The target is a DUF3303 domain-containing protein from a Euryarchaeota archaeon.

Target sequence: MSIYIDWARNPIIAKSQDEEKLSEFLIFLNKYGIKKHSIVMPDRETGGFILFLYQKIDEEIIDKWNEVNE

Starting nanobody (VHH), numbered sequentially like the target: DVQLVESGGGLVQAGGSLRLSCAASGFTLSNYNMYWGRQAPGKGREWVSGILAVVDYTAYASSVKGRFTISRDNAKNTLYLQMNNLKPEDTALYYCVKDNFDVFKDDDDDDDLYYWGQGTQVTVSS

The predicted pose of the binder on its target:
Amino acid sequence: MSIYIDWARNPIIAKSQDEEKLSEFLIFLNKYGIKKHSIVMPDRETGGFILFLYQKIDEEIIDKWNEVNE
Amino acid sequence: DVQLVESGGGLVQAGGSLRLSCAASGFTLSNYNMYWGRQAPGKGREWVSGILAVVDYTAYASSVKGRFTISRDNAKNTLYLQMNNLKPEDTALYYCVKDNFDVFKDDDDDDDLYYWGQGTQVTVSS
């Protein structure tokens, strides 16, 4: 299951139908110093899950996530 | 310096309503993601509702959606939880929770501590 990230939003949003995967993503972000984020919450629009990100994320960090969790 | 003081709890009959308040001091409430949590007797803490900084987004646990409404009054630096159609299973100690970062500051690493108030007891009888 993939995580969808809308980089055009402020704050940035990340969505998934898989709560556990989104929670793992949050732990991954914390590991790389990306700590300014919401908790994982229900997504009103999709019935899945969403989190909000209040800091910029280097693309290299996302590339590392995608390499391991495709 | 940071304080969260919950109030508005009490004993109420099933089907009734209560409004919880969380008076915040030592920080600007609107700069933080804010949450309500609760803990029922003999159970762990559970997330109830959240209201986010910057974005107009509120969310609710499925067990309370449609019955509870989170809001804030920035002029009073106060967070609210309107609880309608209360059920015995809503009986819990309710906590106001402050996230660990100001969305507008580029501070050093935060201490990663969420701030929890002392809680206000809600007891719903049949």

All structures and binding outcomes described here are computed predictions, not measurements.

## Step 1: A59F/D110S

A59F/D110S likely makes a better binder than the starting design. In CDR2, A59 reaches only target M41, whereas phenylalanine also covers target I39 and P42, a nonpolar patch suited to an aromatic ring. CDR3 position 110 has no persistent contact as either residue. A59F is the more plausible cause, although it is not tested alone. This variant becomes the template.

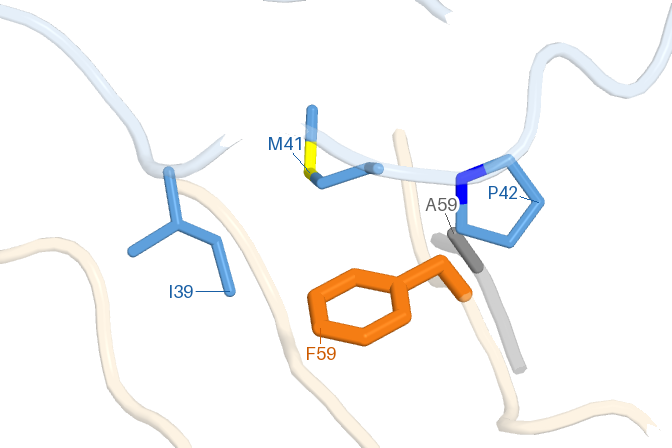
A59F beside target I39, M41 and P42, with the old side chain gray, the new one orange and target residues blue. In every panel, a dashed line is a polar contact in that particular model; only those that persist from model to model count as bonds in the text.

## Step 2: Y35V/D102E

Predicted binding by the Y35V/D102E variant trails that of the template by a wide margin. In CDR1, valine still touches target I39 but cannot reproduce the tyrosine's hydrogen bond to its backbone. Binder N33 and A53 also lose their hold on target Y54. CDR3 position 102 only grazes target K36 before and after, so suspicion falls mainly on Y35V.

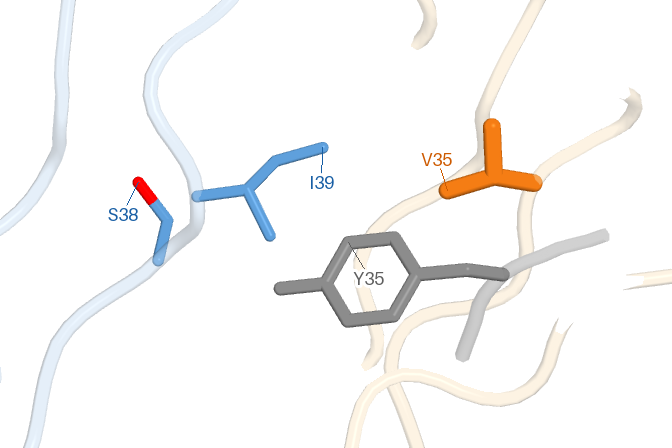
Y35V with target S38 and I39.

## Step 3: V103L

V103L is a predicted loss for binding. Both side chains rest against target Y54, but elsewhere in CDR3, D112 loses its salt bridge to target K35, which binder F101 and L113 now touch. The longer leucine may shift the loop, though the contacts do not establish the cause.

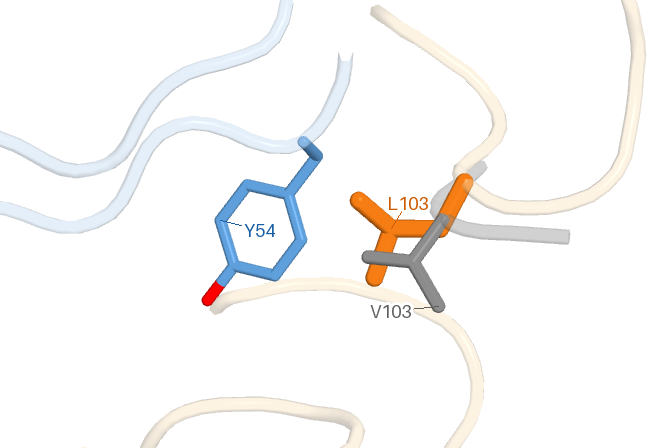
V103L with target Y54.

## Step 4: T58P/D99P

With T58P/D99P, the binder is predicted to bind the target less tightly. CDR2 position 58 stays at the fringe of target R44, while CDR3 position 99 gives up faint contacts with target H37 and S38. The binder's D112 salt bridge and the contact of its Y114 with target I39 disappear. Proline restricts the backbone, and either substitution could distort its surroundings.

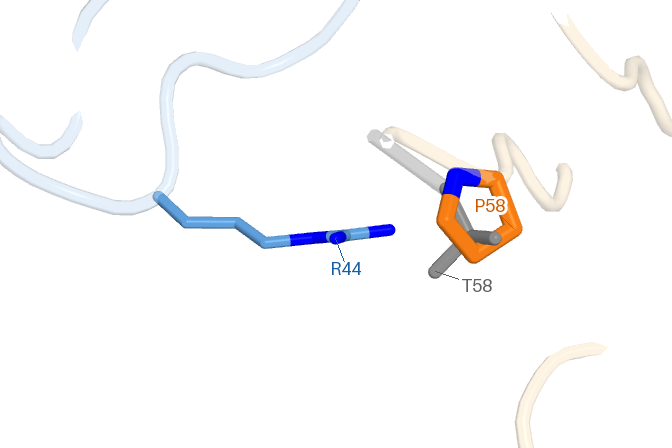
T58P with target R44.

## Step 5: Y114H

Y114H likely leaves the binder on par with the template, which is retained. The CDR3 tyrosine lies against target I39, and the smaller histidine hardly reaches it. Binder L113 meets target K35 as the D112 salt bridge is lost. Neither that bridge nor the tyrosine's packing seems essential.

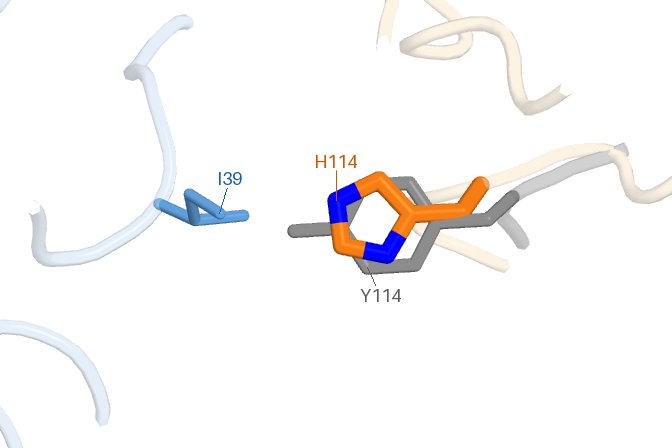
Y114H with target I39.

## Step 6: Y57I

Modelled binding by the Y57I variant falls far below that of the template. This CDR2 tyrosine nestles among target M41, R44, I50 and F52 and hydrogen-bonds to the backbone of P42 and R44. Isoleucine keeps only the F52 contact, and binder A53, V55 and F59 lose interactions too. The site appears to need both the ring's reach and its polar tip.

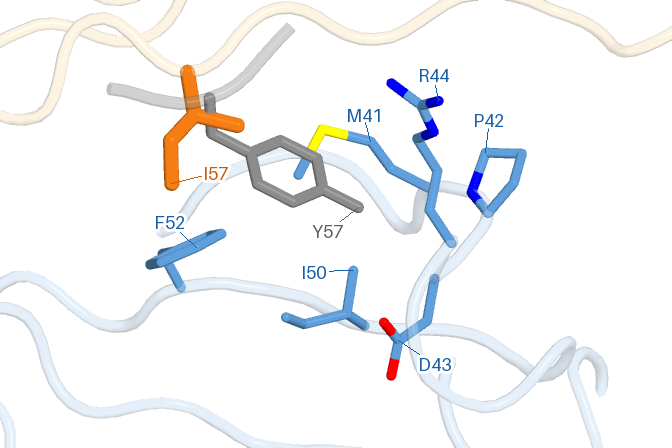
Y57I with target M41, P42, D43, R44, I50 and F52.

## Step 7: F101E

F101E is a computed loss for binding. The CDR3 phenylalanine spans target K36, H37 and Y54. Glutamate lies along target K35 and K36 without forming a salt bridge, and binder D112 loses its own. Proximity to lysines apparently does not compensate for giving up contact with the histidine and tyrosine rings.

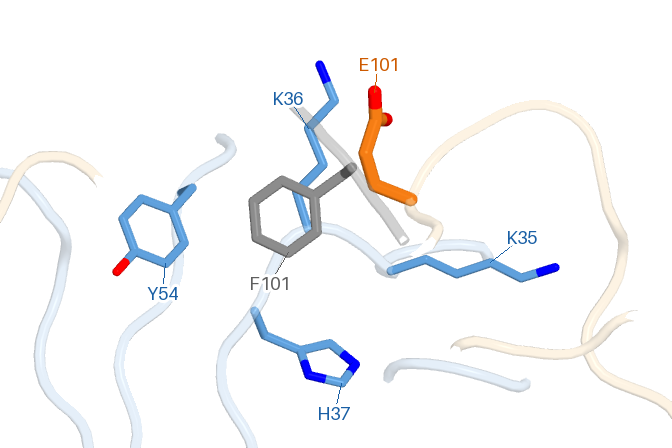
F101E with target K35, K36, H37 and Y54.

## Step 8: V55N

With V55N, the binder is expected to hold the target less tightly. Valine in CDR2 sits against target P11 and F52, nonpolar partners that the polar asparagine fails to engage. The backbone hydrogen bond from binder A53 to target Y54 is also lost. A new salt bridge between binder D107 and target K36 does not appear to offset this.

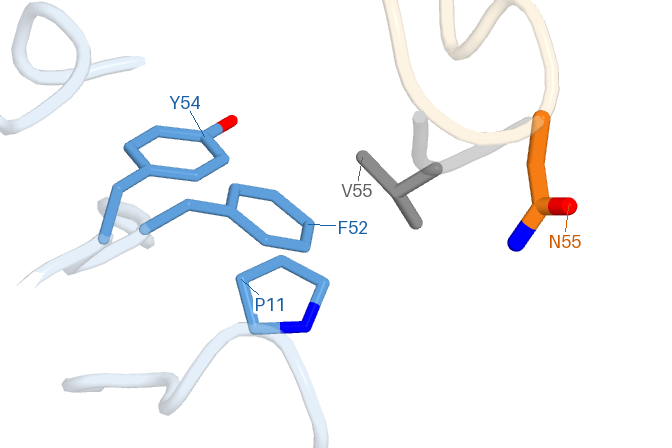
V55N with target P11, F52 and Y54.

## Step 9: L52M

L52M likely yields a better binder than the template. Leucine and methionine at this CDR2 position both contact M41 and F52 on the target's strands, and binder V54 picks up packing against target P11. The flexible, unbranched methionine may fit the same hydrophobic surface more comfortably. L52M is carried into the template.

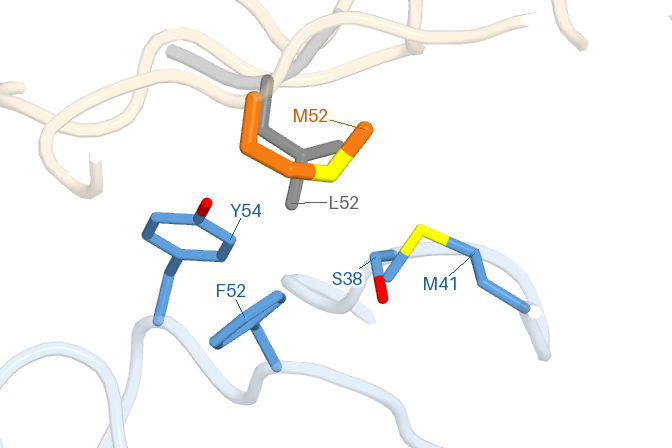
L52M with target S38, M41, F52 and Y54.

## Step 10: V54Y

Predicted binding by the V54Y variant trails that of the template. The CDR2 valine touches both target P11 and target Y54. The tyrosine replacing it contacts target N10 and P11 but leaves target Y54, to which binder A53 also loses its hydrogen bond. The ring may be too large for the valine's place.

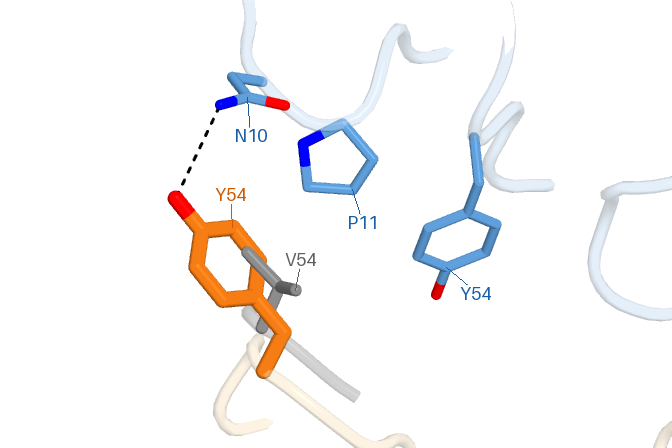
Binder V54Y with target N10, P11 and Y54.

## Step 11: V54Y/K105Q

V54Y/K105Q is a predicted loss for binding. Here the new tyrosine makes no lasting contact with the target. In CDR3, glutamine preserves the hydrogen bond from position 105 to target K36, as expected for a bond made through the binder's backbone. K105Q does not rescue V54Y, and its own effect is unresolved.

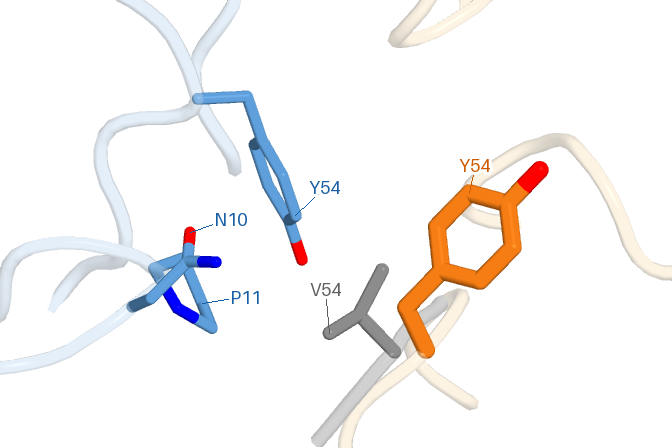
Binder V54Y, from the double mutant, with target N10, P11 and Y54.

## Step 12: N33D

With N33D, the binder binds less tightly in the prediction. Aspartate keeps this CDR1 position's packing and hydrogen bond with target Y54. However, binder A53 loses its bond to that tyrosine, and binder F101 parts from target H37. A negative charge in place of the neutral amide may unsettle these neighboring interactions.

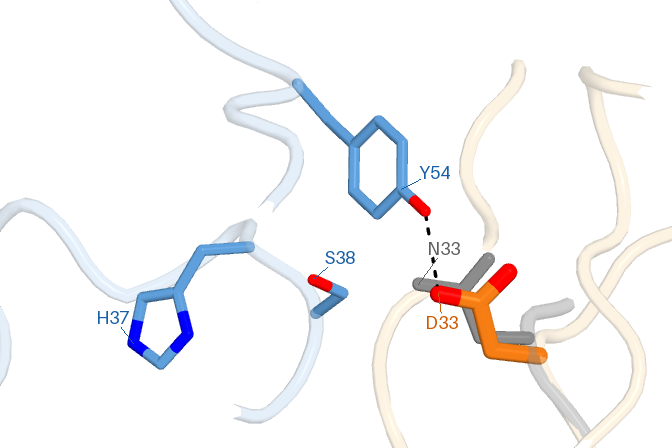
N33D with target H37, S38 and Y54.

## Step 13: V55L/T58Y

V55L/T58Y likely gives a poorer binder than the template. Leucine retains the contacts with target P11 and F52, and tyrosine at 58, like threonine, only brushes target R44. As with V55N, the bond from binder A53 to target Y54 disappears. Valine's compact shape may help position CDR2, but T58Y could also contribute.

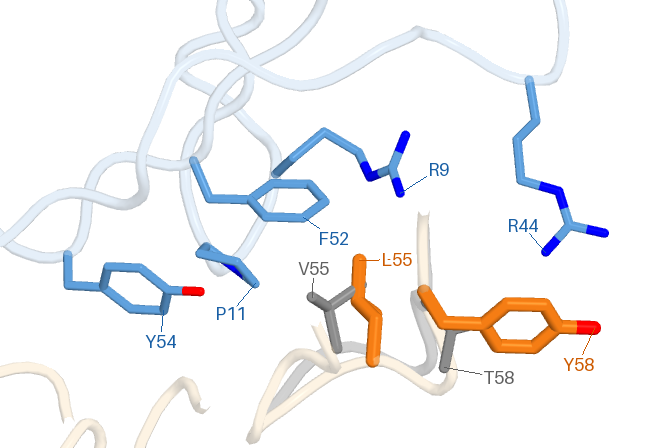
V55L/T58Y with target R9, P11, R44, F52 and Y54.

## Step 14: Y32H

Modelled binding by the Y32H variant surpasses that of the template. Neither residue at this CDR1 position makes sustained contact with the target. Binder L113 gains contact with target K35, but it does so in several poorer variants too, so the contacts leave the improvement unexplained. Y32H joins the template.

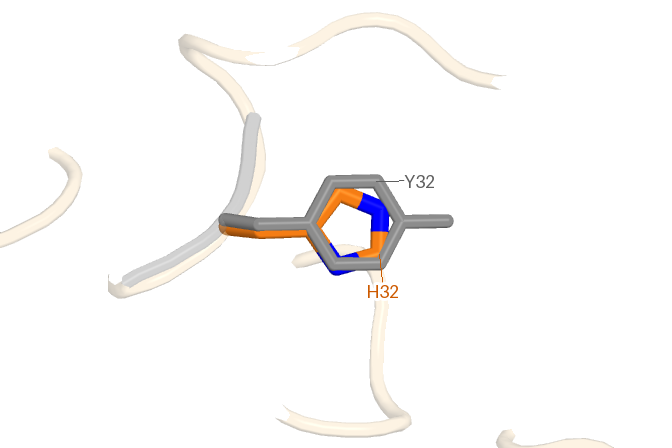
Y32H, with no target residue close enough to be drawn.

## Step 15: V54Y

V54Y, now on the template containing H32, is again a predicted loss. The tyrosine trades contact with target Y54 for N10 while keeping P11, and nothing is lost elsewhere. All the V54Y variants give up this position's packing against target Y54, making that a more consistent explanation than loss of the binder's A53 hydrogen bond.

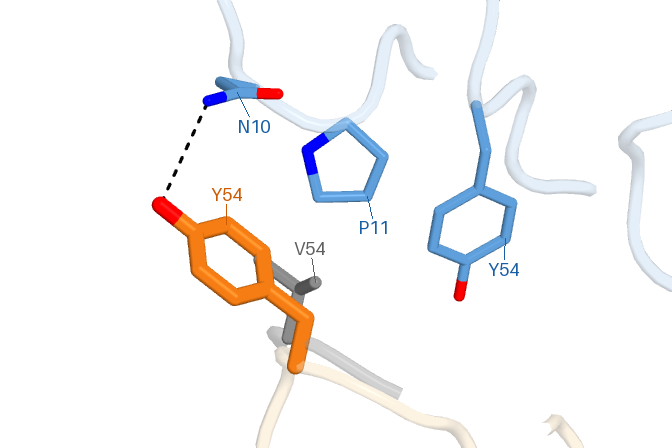
Binder V54Y in the H32 background, with target N10, P11 and Y54.

## Step 16: D109W

With D109W, the binder is expected to bind about as tightly, and the template is unchanged. Neither aspartate nor tryptophan engages the target from this part of CDR3. A large hydrophobic side chain seems to add nothing without a surface to meet.

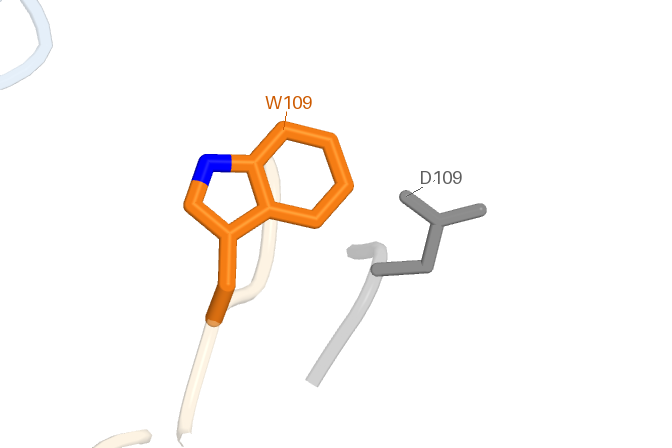
D109W, with the old binder laid onto the new pose and no target residue near enough to draw.

## Step 17: V103L

V103L is this time likely on par with the template and is not adopted. Leucine again maintains contact with target Y54. Binder D102 gains a backbone hydrogen bond to target K36, and binder D111 a salt bridge to target K35. The difference from step 3 suggests that leucine's effect depends on how the rest of CDR3 settles.

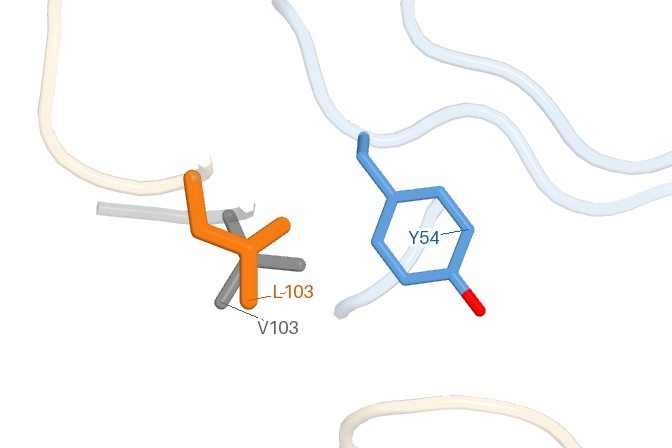
V103L in the M52/H32 background, with target Y54.

## Step 18: A53F/L113Q

Computed binding by the A53F/L113Q variant trails that of the template. In CDR2, phenylalanine keeps the backbone hydrogen bond to target Y54 and adds packing against it. In CDR3, glutamine exchanges leucine's packing against target K35 for hydrogen bonds to the K35 backbone and to H37. Crowding at 53 or the cost of desolvating glutamine could outweigh these additions, but neither mutation is isolated.

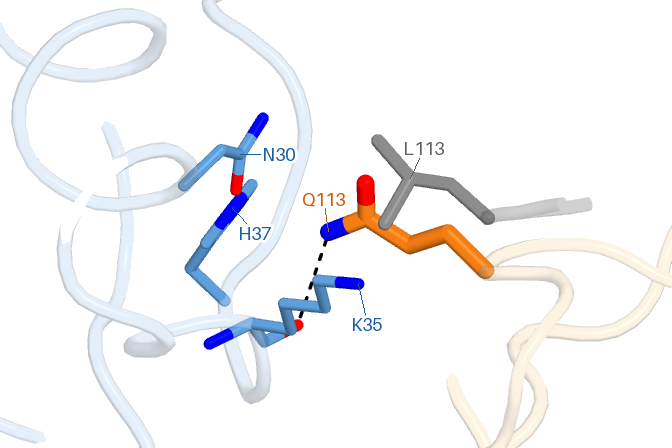
L113Q with target N30, K35 and H37.

## Step 19: D56G/F101L

D56G/F101L is a large predicted loss for binding. The variant cannot be placed reliably on the target, so its contacts are unknown. In the template, CDR2 residue D56 only skims target R44, while F101 meets target K36, H37 and Y54. Glycine may loosen CDR2 and leucine may replace the ring poorly, but their effects cannot be separated.

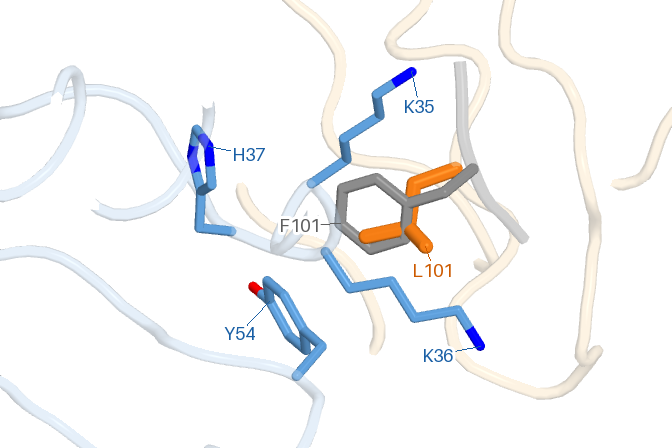
F101L with target K35, K36, H37 and Y54.

## Final design

The best design is the template from step 14, carrying Y32H/L52M/A59F/D110S. It is predicted to bind far better than the starting nanobody, with a confidently modelled interface.

Final sequence: DVQLVESGGGLVQAGGSLRLSCAASGFTLSNHNMYWGRQAPGKGREWVSGIMAVVDYTFYASSVKGRFTISRDNAKNTLYLQMNNLKPEDTALYYCVKDNFDVFKDDDDSDDLYYWGQGTQVTVSS

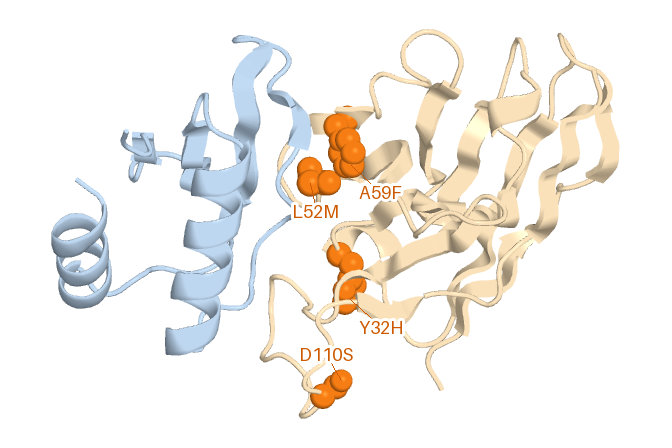
The final complex, with the target pale blue, the binder pale orange and side chains that differ from the start as orange spheres.

## What the predictions favor

The predictions favor hydrophobic coverage of target I39, M41, P42, I50 and F52, secured by tyrosine hydrogen bonds to the target's backbone. On the binder, this means tyrosine at 57 and probably at 35, methionine at 52 and probably phenylalanine at 59, with framework W47 also contacting target I39.

Around target P11 and Y54, compact binder side chains are preferred: valine at 54 and 55, neutral asparagine at 33, and alanine at 53, whose backbone bonds to the target tyrosine. Binder F101 supplies an aromatic ring against target K36, H37 and Y54, and leucine offers no advantage over valine at 103. Histidine is favored at binder position 32 for reasons the contacts do not reveal.

Changes to avoid in the binder are aliphatic replacements for the anchoring tyrosines, tyrosine at 54, asparagine at 55 and acidic residues at 33 or 101. The prolines at 58 and 99 are unfavorable as a pair. Positions 109 and 114 tolerate the substitutions tried, and salt bridges to target K35 and K36 come and go without reliably improving predicted binding.